Client: The target is bacterial dihydrofolate reductase: MKSIVVAYDMERTIGRDNDIPWAGKIPADMRHFKELTEGTSVIMGRNTWDSIPEAYRPLPRRQNIVVSLTQQAFKGALAAQSLEEAFSLAEHEIMVIGGAQIYAQALPLVDRVYATEINTHTEGGDTFFPELPSAEWYVDEAEMHLPEGKNLLPYNFFTYLRHDPLES

The starting binder is: NKEEIKKKLIKIAKIILEILKELAKIVVKLLKENGEDEKDIEILYKQMEMYLKKIEKAIEEGEINAFLMYVKKFLSYVKHLVLKQ

Computed backbone of the complex, before any changes:
Amino acid sequence: MKSIVVAYDMERTIGRDNDIPWAGKIPADMRHFKELTEGTSVIMGRNTWDSIPEAYRPLPRRQNIVVSLTQQAFKGALAAQSLEEAFSLAEHEIMVIGGAQIYAQALPLVDRVYATEINTHTEGGDTFFPELPSAEWYVDEAEMHLPEGKNLLPYNFFTYLRHDPLES
Amino acid sequence: NKEEIKKKLIKIAKIILEILKELAKIVVKLLKENGEDEKDIEILYKQMEMYLKKIEKAIEEGEINAFLMYVKKFLSYVKHLVLKQ
């Protein structure tokens, strides 16, 4: 099973100026990310790797794999020159964690998308997650969350699964 | 034939949409009667209304898969009410 793990807003914004627009506003999503990815093989692009503070990389208790055409070494992570090579290096269940170029390449190849859909708008968003066409994907699980405690924005945890090809 | 079946499914989908609209009103009414915070009720209703609009658009476009997806998302708000019990 190959999966994407992603968080995006109402316009599918995933980034602005190499940052996460809602950083620090939804701690529950950070816990959700950890719960989904612990014990897995996480695959990310160079920009996503660089965005993780050095003290927190590699992500603990996960096999870290970084896709880069030019850099061949990452402290505590495996390097891959392509998404396909990254898949072959994975020793555990595959979780693709970004960024935008890696998501775009992975989406045709994965079976599942764990999406956090955040009910906000990001002014000046520059990086987006691709559309999930309803012809190809359906929602298997849905959890609605209102702002509560340190979670300052409404959000939903959706699990999208790919349609059975025999049903199309 | 397939076109006849599609027309019947659209008619059924329109009936379902009207039921979901009434369900949204009932959910809001029950939350108000239970003394829930008015800001939380407003957030909930706006999200349900957004999905009702997406359901209506899916019916208009004949997009059955989109219809089913947005109905699932809409019903997550009813599930939230039940689980808060």
């Amino acid at each position: 099973m190959k999966s994407i793990v992603v968080a995006y807003d109402m316009e599918r914004t995933i980034g602005r100026d190499n940052d996460i627009p809602w950083a620090g506003k939804i701690p529950a999503d950070m816990r959700h990310f950890k719960e989904l990815t612990e014990g897995t093989s996480v695959i990310m692009g160079r920009n996503t790797w660089d965005s993780i503070p050095e003290a927190y990389r590699p992500l603990p208790r996960r096999q870290n794999i970084v896709v880069s055409l030019t850099q061949q070494a990452f402290k505590g992570a495996l390097a891959a020159q392509s998404l396909e090579e990254a898949f072959s290096l994975a020793e555990h269940e595959i979780m693709v964690i970004g960024g935008a170029q890696i998501y775009a390449q992975a989406l045709p190849l994965v079976d599942r998308v764990y999406a956090t859909e955040i009910n906000t708008h990001t002014e000046g968003g520059d990086t987006f997650f691709p559309e999930l066409p309803s012809a190809e994907w359906y929602v298997d699980e849905a959890e609605m969350h209102l702002p509560e405690g340190k979670n300052l924005l409404p959000y939903n945890f959706f699990t999208y699964l790919r349609h059975d090809p025999l049903e199309s | 034939n397939k076109e006849e079946i599609k027309k019947k499914l659209i008619k059924i989908a329109k009936i379902i949409l009207e039921i979901l609209k009434e369900l949204a009103k009932i959910v809001v009414k029950l939350l108000k009667e239970n003394g829930e915070d008015e800001k939380d009720i407003e957030i909930l209703y706006k999200q349900m209304e957004m999905y009702l609009k997406k359901i209506e658009k899916a019916i208009e476009e004949g997009e059955i898969n989109a219809f089913l997806m947005y109905v699932k998302k809409f019903l997550s708000y009813v599930k939230h009410l039940v689980l808060k019990q």

Consultant: All structures and outcomes here are computed predictions, untested by experiment.

Client: How does Tyr77Phe in the binder look for binding?

Consultant: Poor; predicted binding deteriorates sharply. Tyr77, on helix 3, rests against the target's Met144 and hydrogen-bonds to Asn156. Phenylalanine lacks only the hydroxyl, yet no reliable complex emerges, suggesting that this group matters.

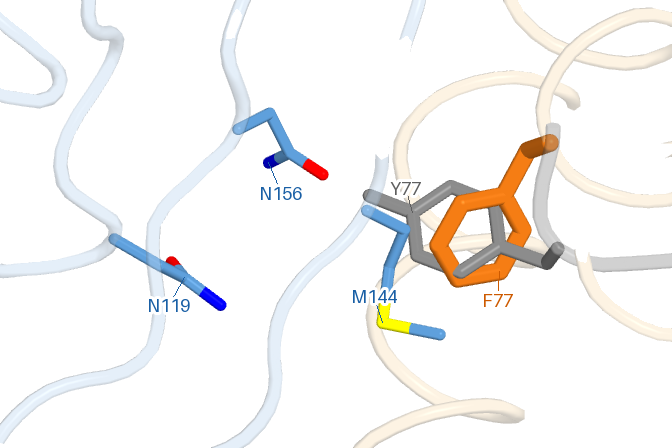
Tyr77Phe near Asn119, Met144 and Asn156, with the old side chain gray, the new orange and target residues blue. These views use one predicted model apiece and draw its polar contacts as dashes; the discussion ignores those that don't recur across predictions.

Client: Should Met69Trp bind worse than the running best?

Consultant: Yes, it is predicted to be far worse. Met69, on helix 3, fits against the target's Ser134 and Tyr160. Tryptophan leaves the placement uncertain, perhaps because its rigid rings cannot fit where flexible methionine does.

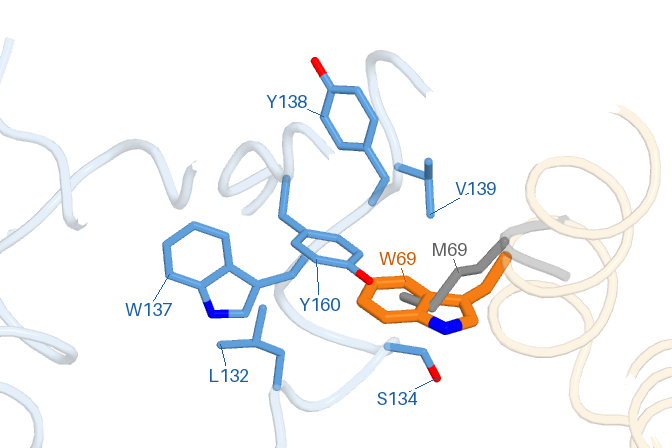
Met69Trp among target residues including Ser134, Trp137 and Tyr160.

Client: Would Ile43Thr hold the target more firmly?

Consultant: No, about as firmly in the prediction. Ile43, on helix 2, touches the target's Leu146, Pro147 and Pro154. Threonine keeps only Pro154, so the other contacts seem dispensable.

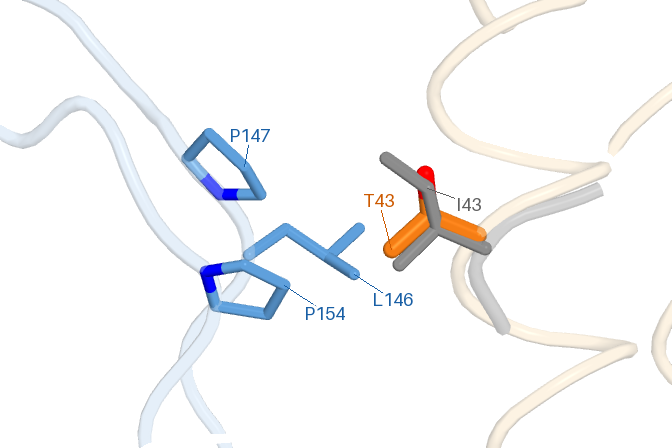
Ile43Thr beside the target's Leu146, Pro147 and Pro154.

Client: Is Ser76Arg an upgrade?

Consultant: No, it's a large predicted downgrade. Ser76, on helix 3, sits against the target's Ala142. Arginine gives no convincing bound arrangement, probably because it needs more room.

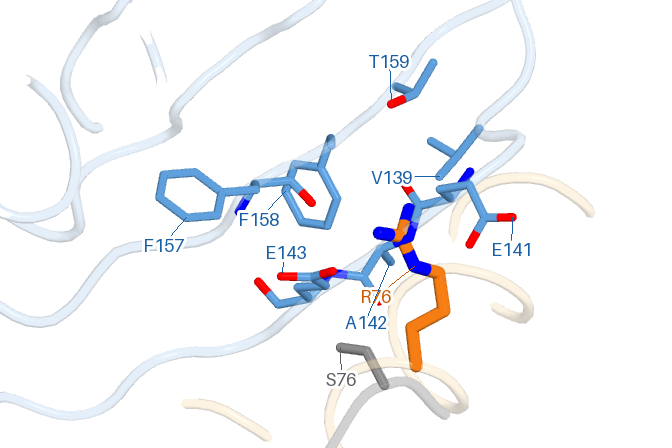
Ser76Arg overlaid on the earlier pose, near the target's Val139, Ala142 and Phe158.

Client: Is Leu44Trp worth synthesizing for tighter binding?

Consultant: No, it is expected to bind much worse. Leu44, on helix 2, only grazes the target's Met144 and Leu146, yet tryptophan leaves no dependable complex. Its bulk may disturb the interface or the binder's own packing.

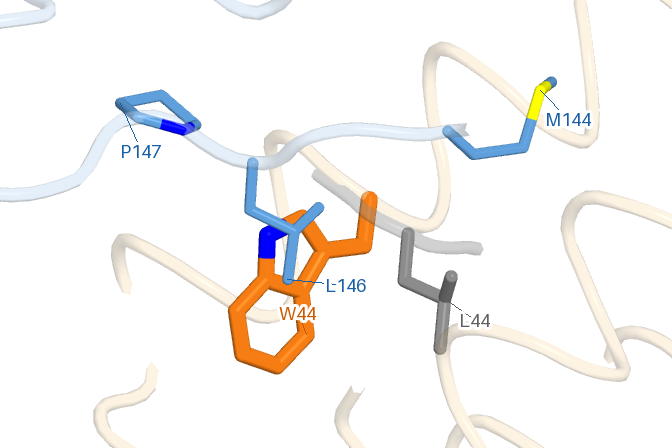
Leu44Trp near the target's Met144, Leu146 and Pro147.

Client: How would Lys72Ala change the interaction?

Consultant: The prediction is essentially unchanged. On helix 3, alanine keeps lysine's contact with the target's Val139 but loses its hydrogen bond to the Asp140 backbone. New contacts, from binder Asn65 to target Ala135 and binder Lys73 to target Tyr160, may compensate.

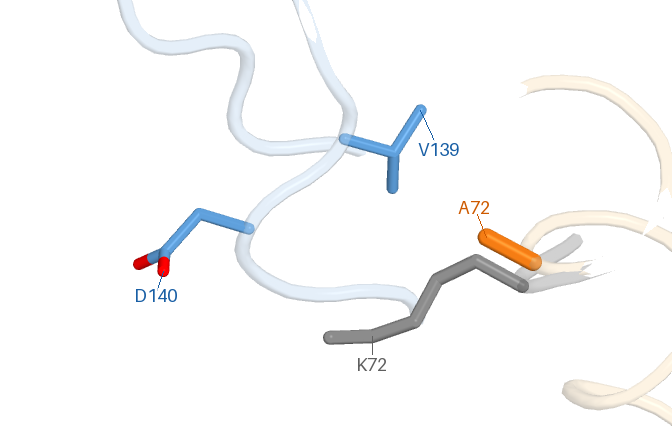
Lys72Ala beside the target's Val139 and Asp140.

Client: How does Ala66Leu look?

Consultant: Poor; predicted binding declines. Ala66, on helix 3, makes a backbone hydrogen bond to the target's Ser134. Leucine touches that serine but loses the bond, perhaps by holding the backbone away.

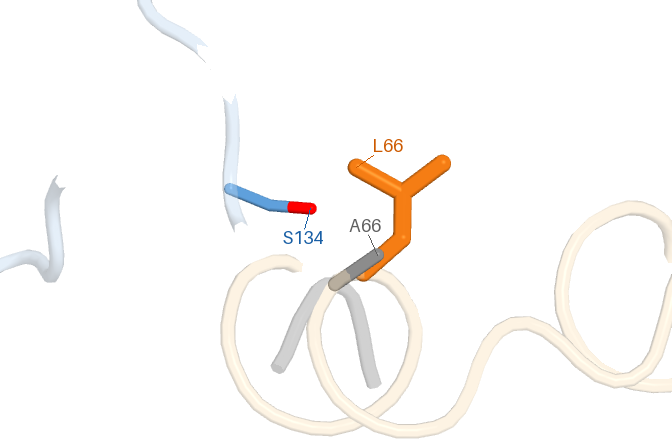
Ala66Leu beside the target's Ser134.

Client: Should Lys73Asn bind worse than the running best?

Consultant: Yes, far worse by prediction. Lys73, on helix 3, forms a salt bridge with the target's Glu117, hydrogen-bonds to Tyr160 and lies against Val139 and Phe158. Asparagine yields no trustworthy pose, presumably lacking both the reach and the charge.

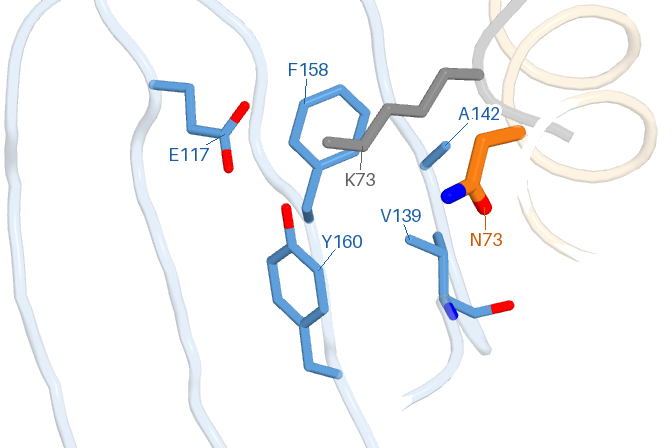
Lys73Asn overlaid on the earlier pose, near the target's Glu117, Val139, Phe158 and Tyr160.

Client: Would Asp40Glu give a firmer hold?

Consultant: No, the modelled hold is similar. Asp40, on helix 2, touches the target's Leu146, while glutamate makes no lasting contact. An acid apparently contributes little beside this nonpolar residue.

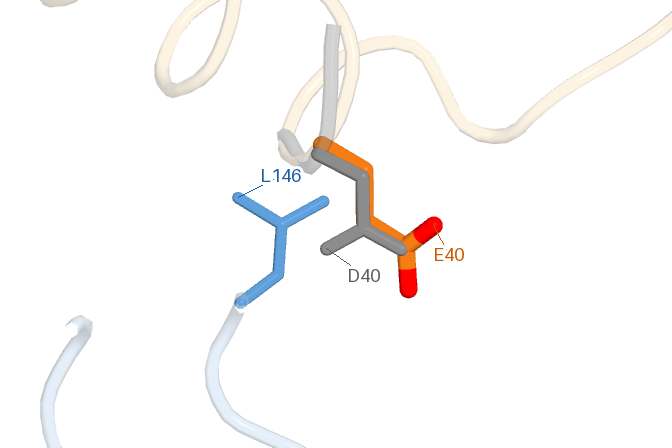
Asp40Glu near the target's Leu146.

Client: Is Gln47Glu an upgrade?

Consultant: No, it's a predicted sideways move. Gln47, on helix 2, meets the target's Asn119. Glutamate keeps that contact and adds a hydrogen bond, whose benefit may be offset by shielding a charge from water.

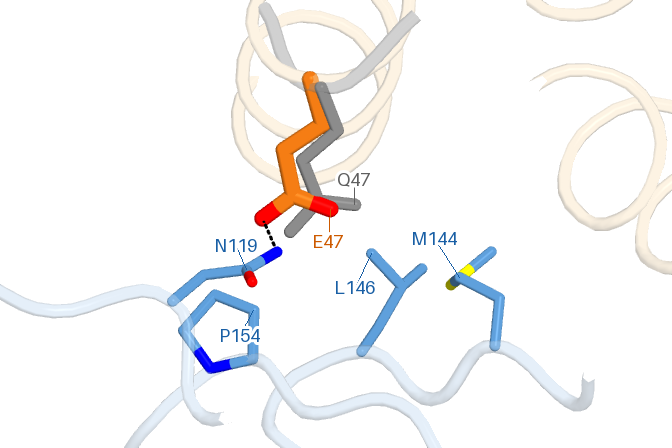
Gln47Glu near the target's Asn119, Met144, Leu146 and Pro154.

Client: Is Asp40Ile worth synthesizing?

Consultant: Likely yes; predicted binding improves, making it the running best. Where aspartate touched the target's Leu146, isoleucine only brushes Leu146 and Pro147. Binder His80 gains a hydrogen bond to the target's Met144 backbone, while binder Ile43 loses its contact with target Pro147. Removing a charge beside a nonpolar loop may help more than any direct packing does.

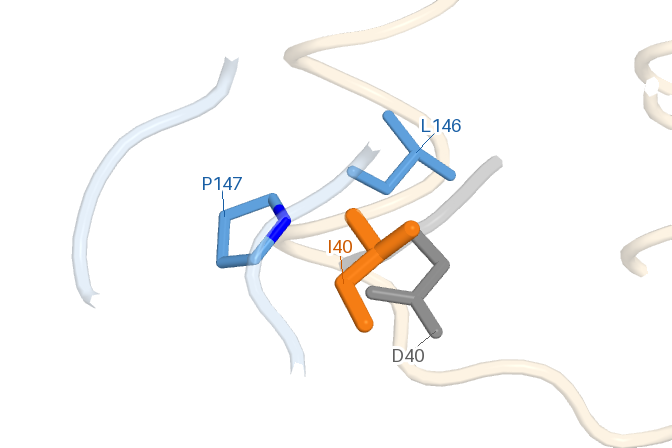
Asp40Ile near the target's Leu146 and Pro147.

Client: With Ile40 in place, how would Asn65Gln change the interaction?

Consultant: It likely wouldn't, going by the prediction. On helix 3, the longer glutamine keeps asparagine's contact with the target's Ser134 and also reaches His163, to no apparent benefit.

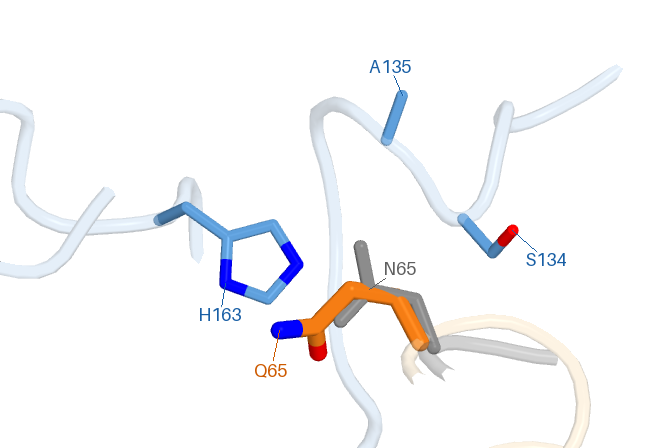
Asn65Gln near the target's Ser134, Ala135 and His163.

Client: How does Leu44Gln look?

Consultant: Poor; predicted binding falls steeply. Leu44 now rests on the target's Met144, and glutamine gives no reliable placement. Taken with tryptophan, this suggests the position needs both leucine's size and its nonpolar character.

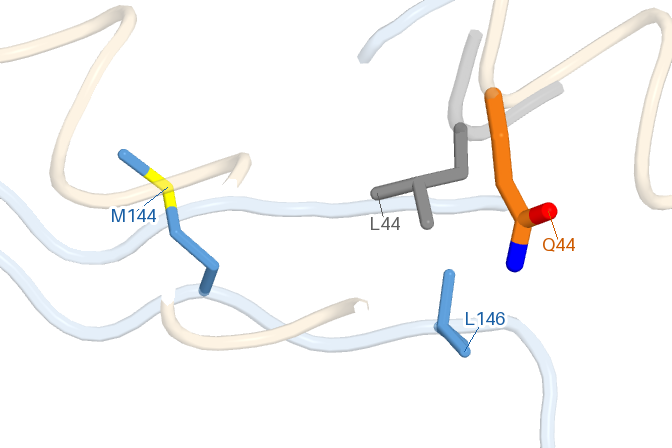
Leu44Gln near the target's Met144 and Leu146.

Client: Should Tyr77Asn bind worse than the running best?

Consultant: Yes, worse in the prediction. Tyr77 now hydrogen-bonds to the target's Asn119 as well as Asn156. Asparagine still touches the target's Met144 but makes neither bond, probably being too short. Binder Lys72 gains a hydrogen bond to the target's Val139 backbone, without making up the loss.

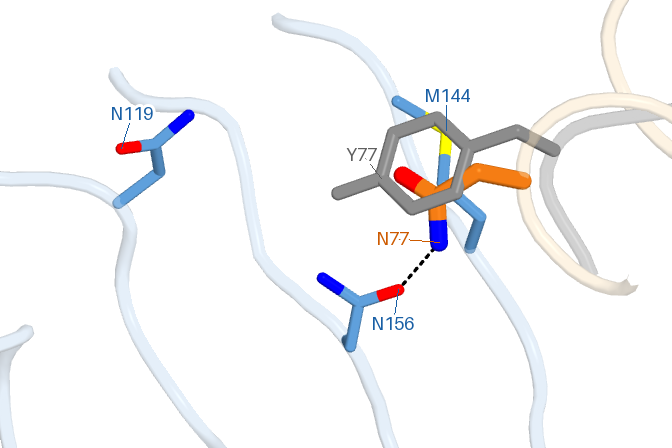
Tyr77Asn near the target's Asn119, Met144 and Asn156.

Client: Would Tyr77Glu hold more firmly?

Consultant: No, it is predicted to hold less firmly. Glutamate likewise keeps the target's Met144 and loses both hydrogen bonds. The binder's Leu44 and Lys84 reach target Leu146, and its Lys72 bonds to the target's Val139 backbone, but its Ser76 leaves target Ala142. All the replacements suggest that tyrosine's well-placed hydroxyl matters, though the contacts don't explain why phenylalanine's drop is steepest.

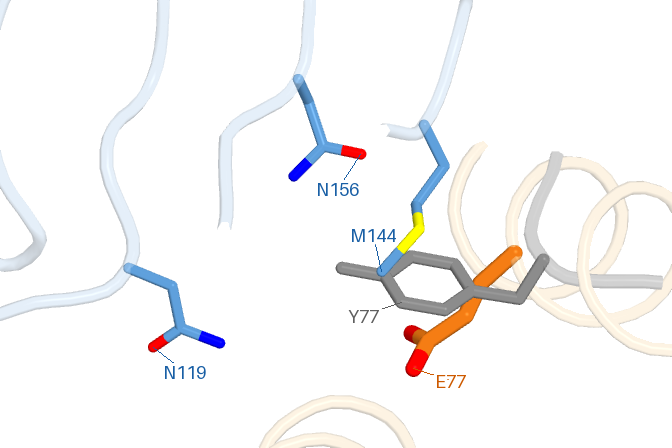
Tyr77Glu near the target's Asn119, Met144 and Asn156.

Client: Is Ile40Leu an upgrade?

Consultant: No, predicted binding stays level, so Ile40 remains. Leucine skims the target's Leu146 and Pro147 just as isoleucine does, and binder Met50 picks up target Met10. Being nonpolar seems to count for more here than exact shape.

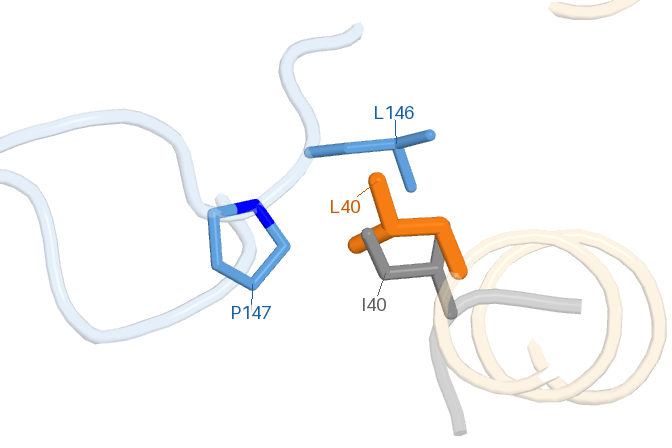
Ile40Leu near the target's Leu146 and Pro147.

Client: Is Ile43Leu worth synthesizing?

Consultant: Likely yes; it is predicted to bind better and becomes the running best. Ile43 has no stable target contact by this point, whereas leucine settles against the target's Asn119, as does binder Tyr77. Binder Ser76 trades its contact with target Ala142 for a hydrogen bond to Asn156, and binder Lys72 bonds to the target's Val139 backbone. Leucine branches farther from the backbone than isoleucine or threonine, which may let both helices seat better.

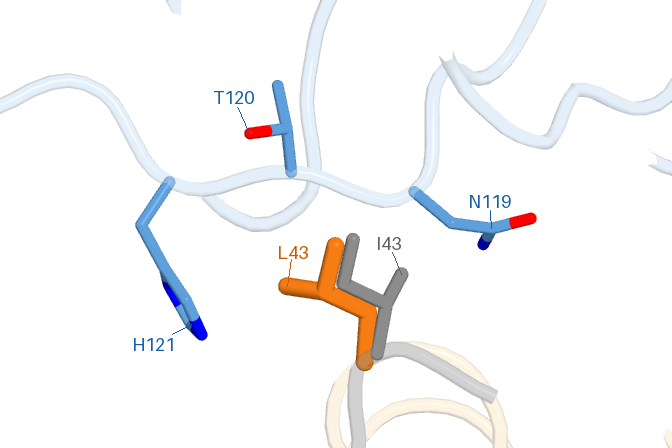
Ile43Leu near the target's Asn119, Thr120 and His121, with the old binder overlaid on the new pose.

Client: Which design is best overall?

Consultant: The one carrying Asp40Ile and Ile43Leu. It is predicted to bind far better than the start, with a confidently modelled interface. Its sequence is: NKEEIKKKLIKIAKIILEILKELAKIVVKLLKENGEDEKIIELLYKQMEMYLKKIEKAIEEGEINAFLMYVKKFLSYVKHLVLKQ

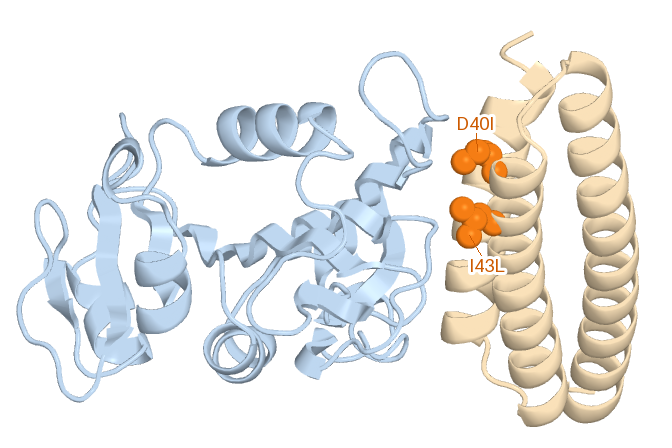
The final complex, with the target pale blue, the binder pale orange and the substituted side chains as orange spheres.

Client: What does this target want from a binder?

Consultant: The predictions favor a helix 3 anchored on the target's strands. Binder Lys73 supplies a long, positive side chain for the target's Glu117 and Tyr160. Binder Tyr77 offers a ring for the target's Met144 and a hydroxyl near Asn119 and Asn156. Flexible Met69 in the binder fits the target's Ser134, Trp137 and Tyr160, while its small Ala66 and Ser76 allow hydrogen bonds to the target's Ser134 and Asn156, respectively.

On helix 2, they favor medium-sized nonpolar residues: isoleucine or leucine at 40, by the target's Pro147 and Pro154, and leucines at 43 and 44, by its Asn119. Binder positions 47, 65 and 72 tolerate the substitutions tried. The predictions argue against extra bulk at 44, 66, 69 or 76, an acid at 40, a polar residue at 44, and replacing Lys73 or Tyr77.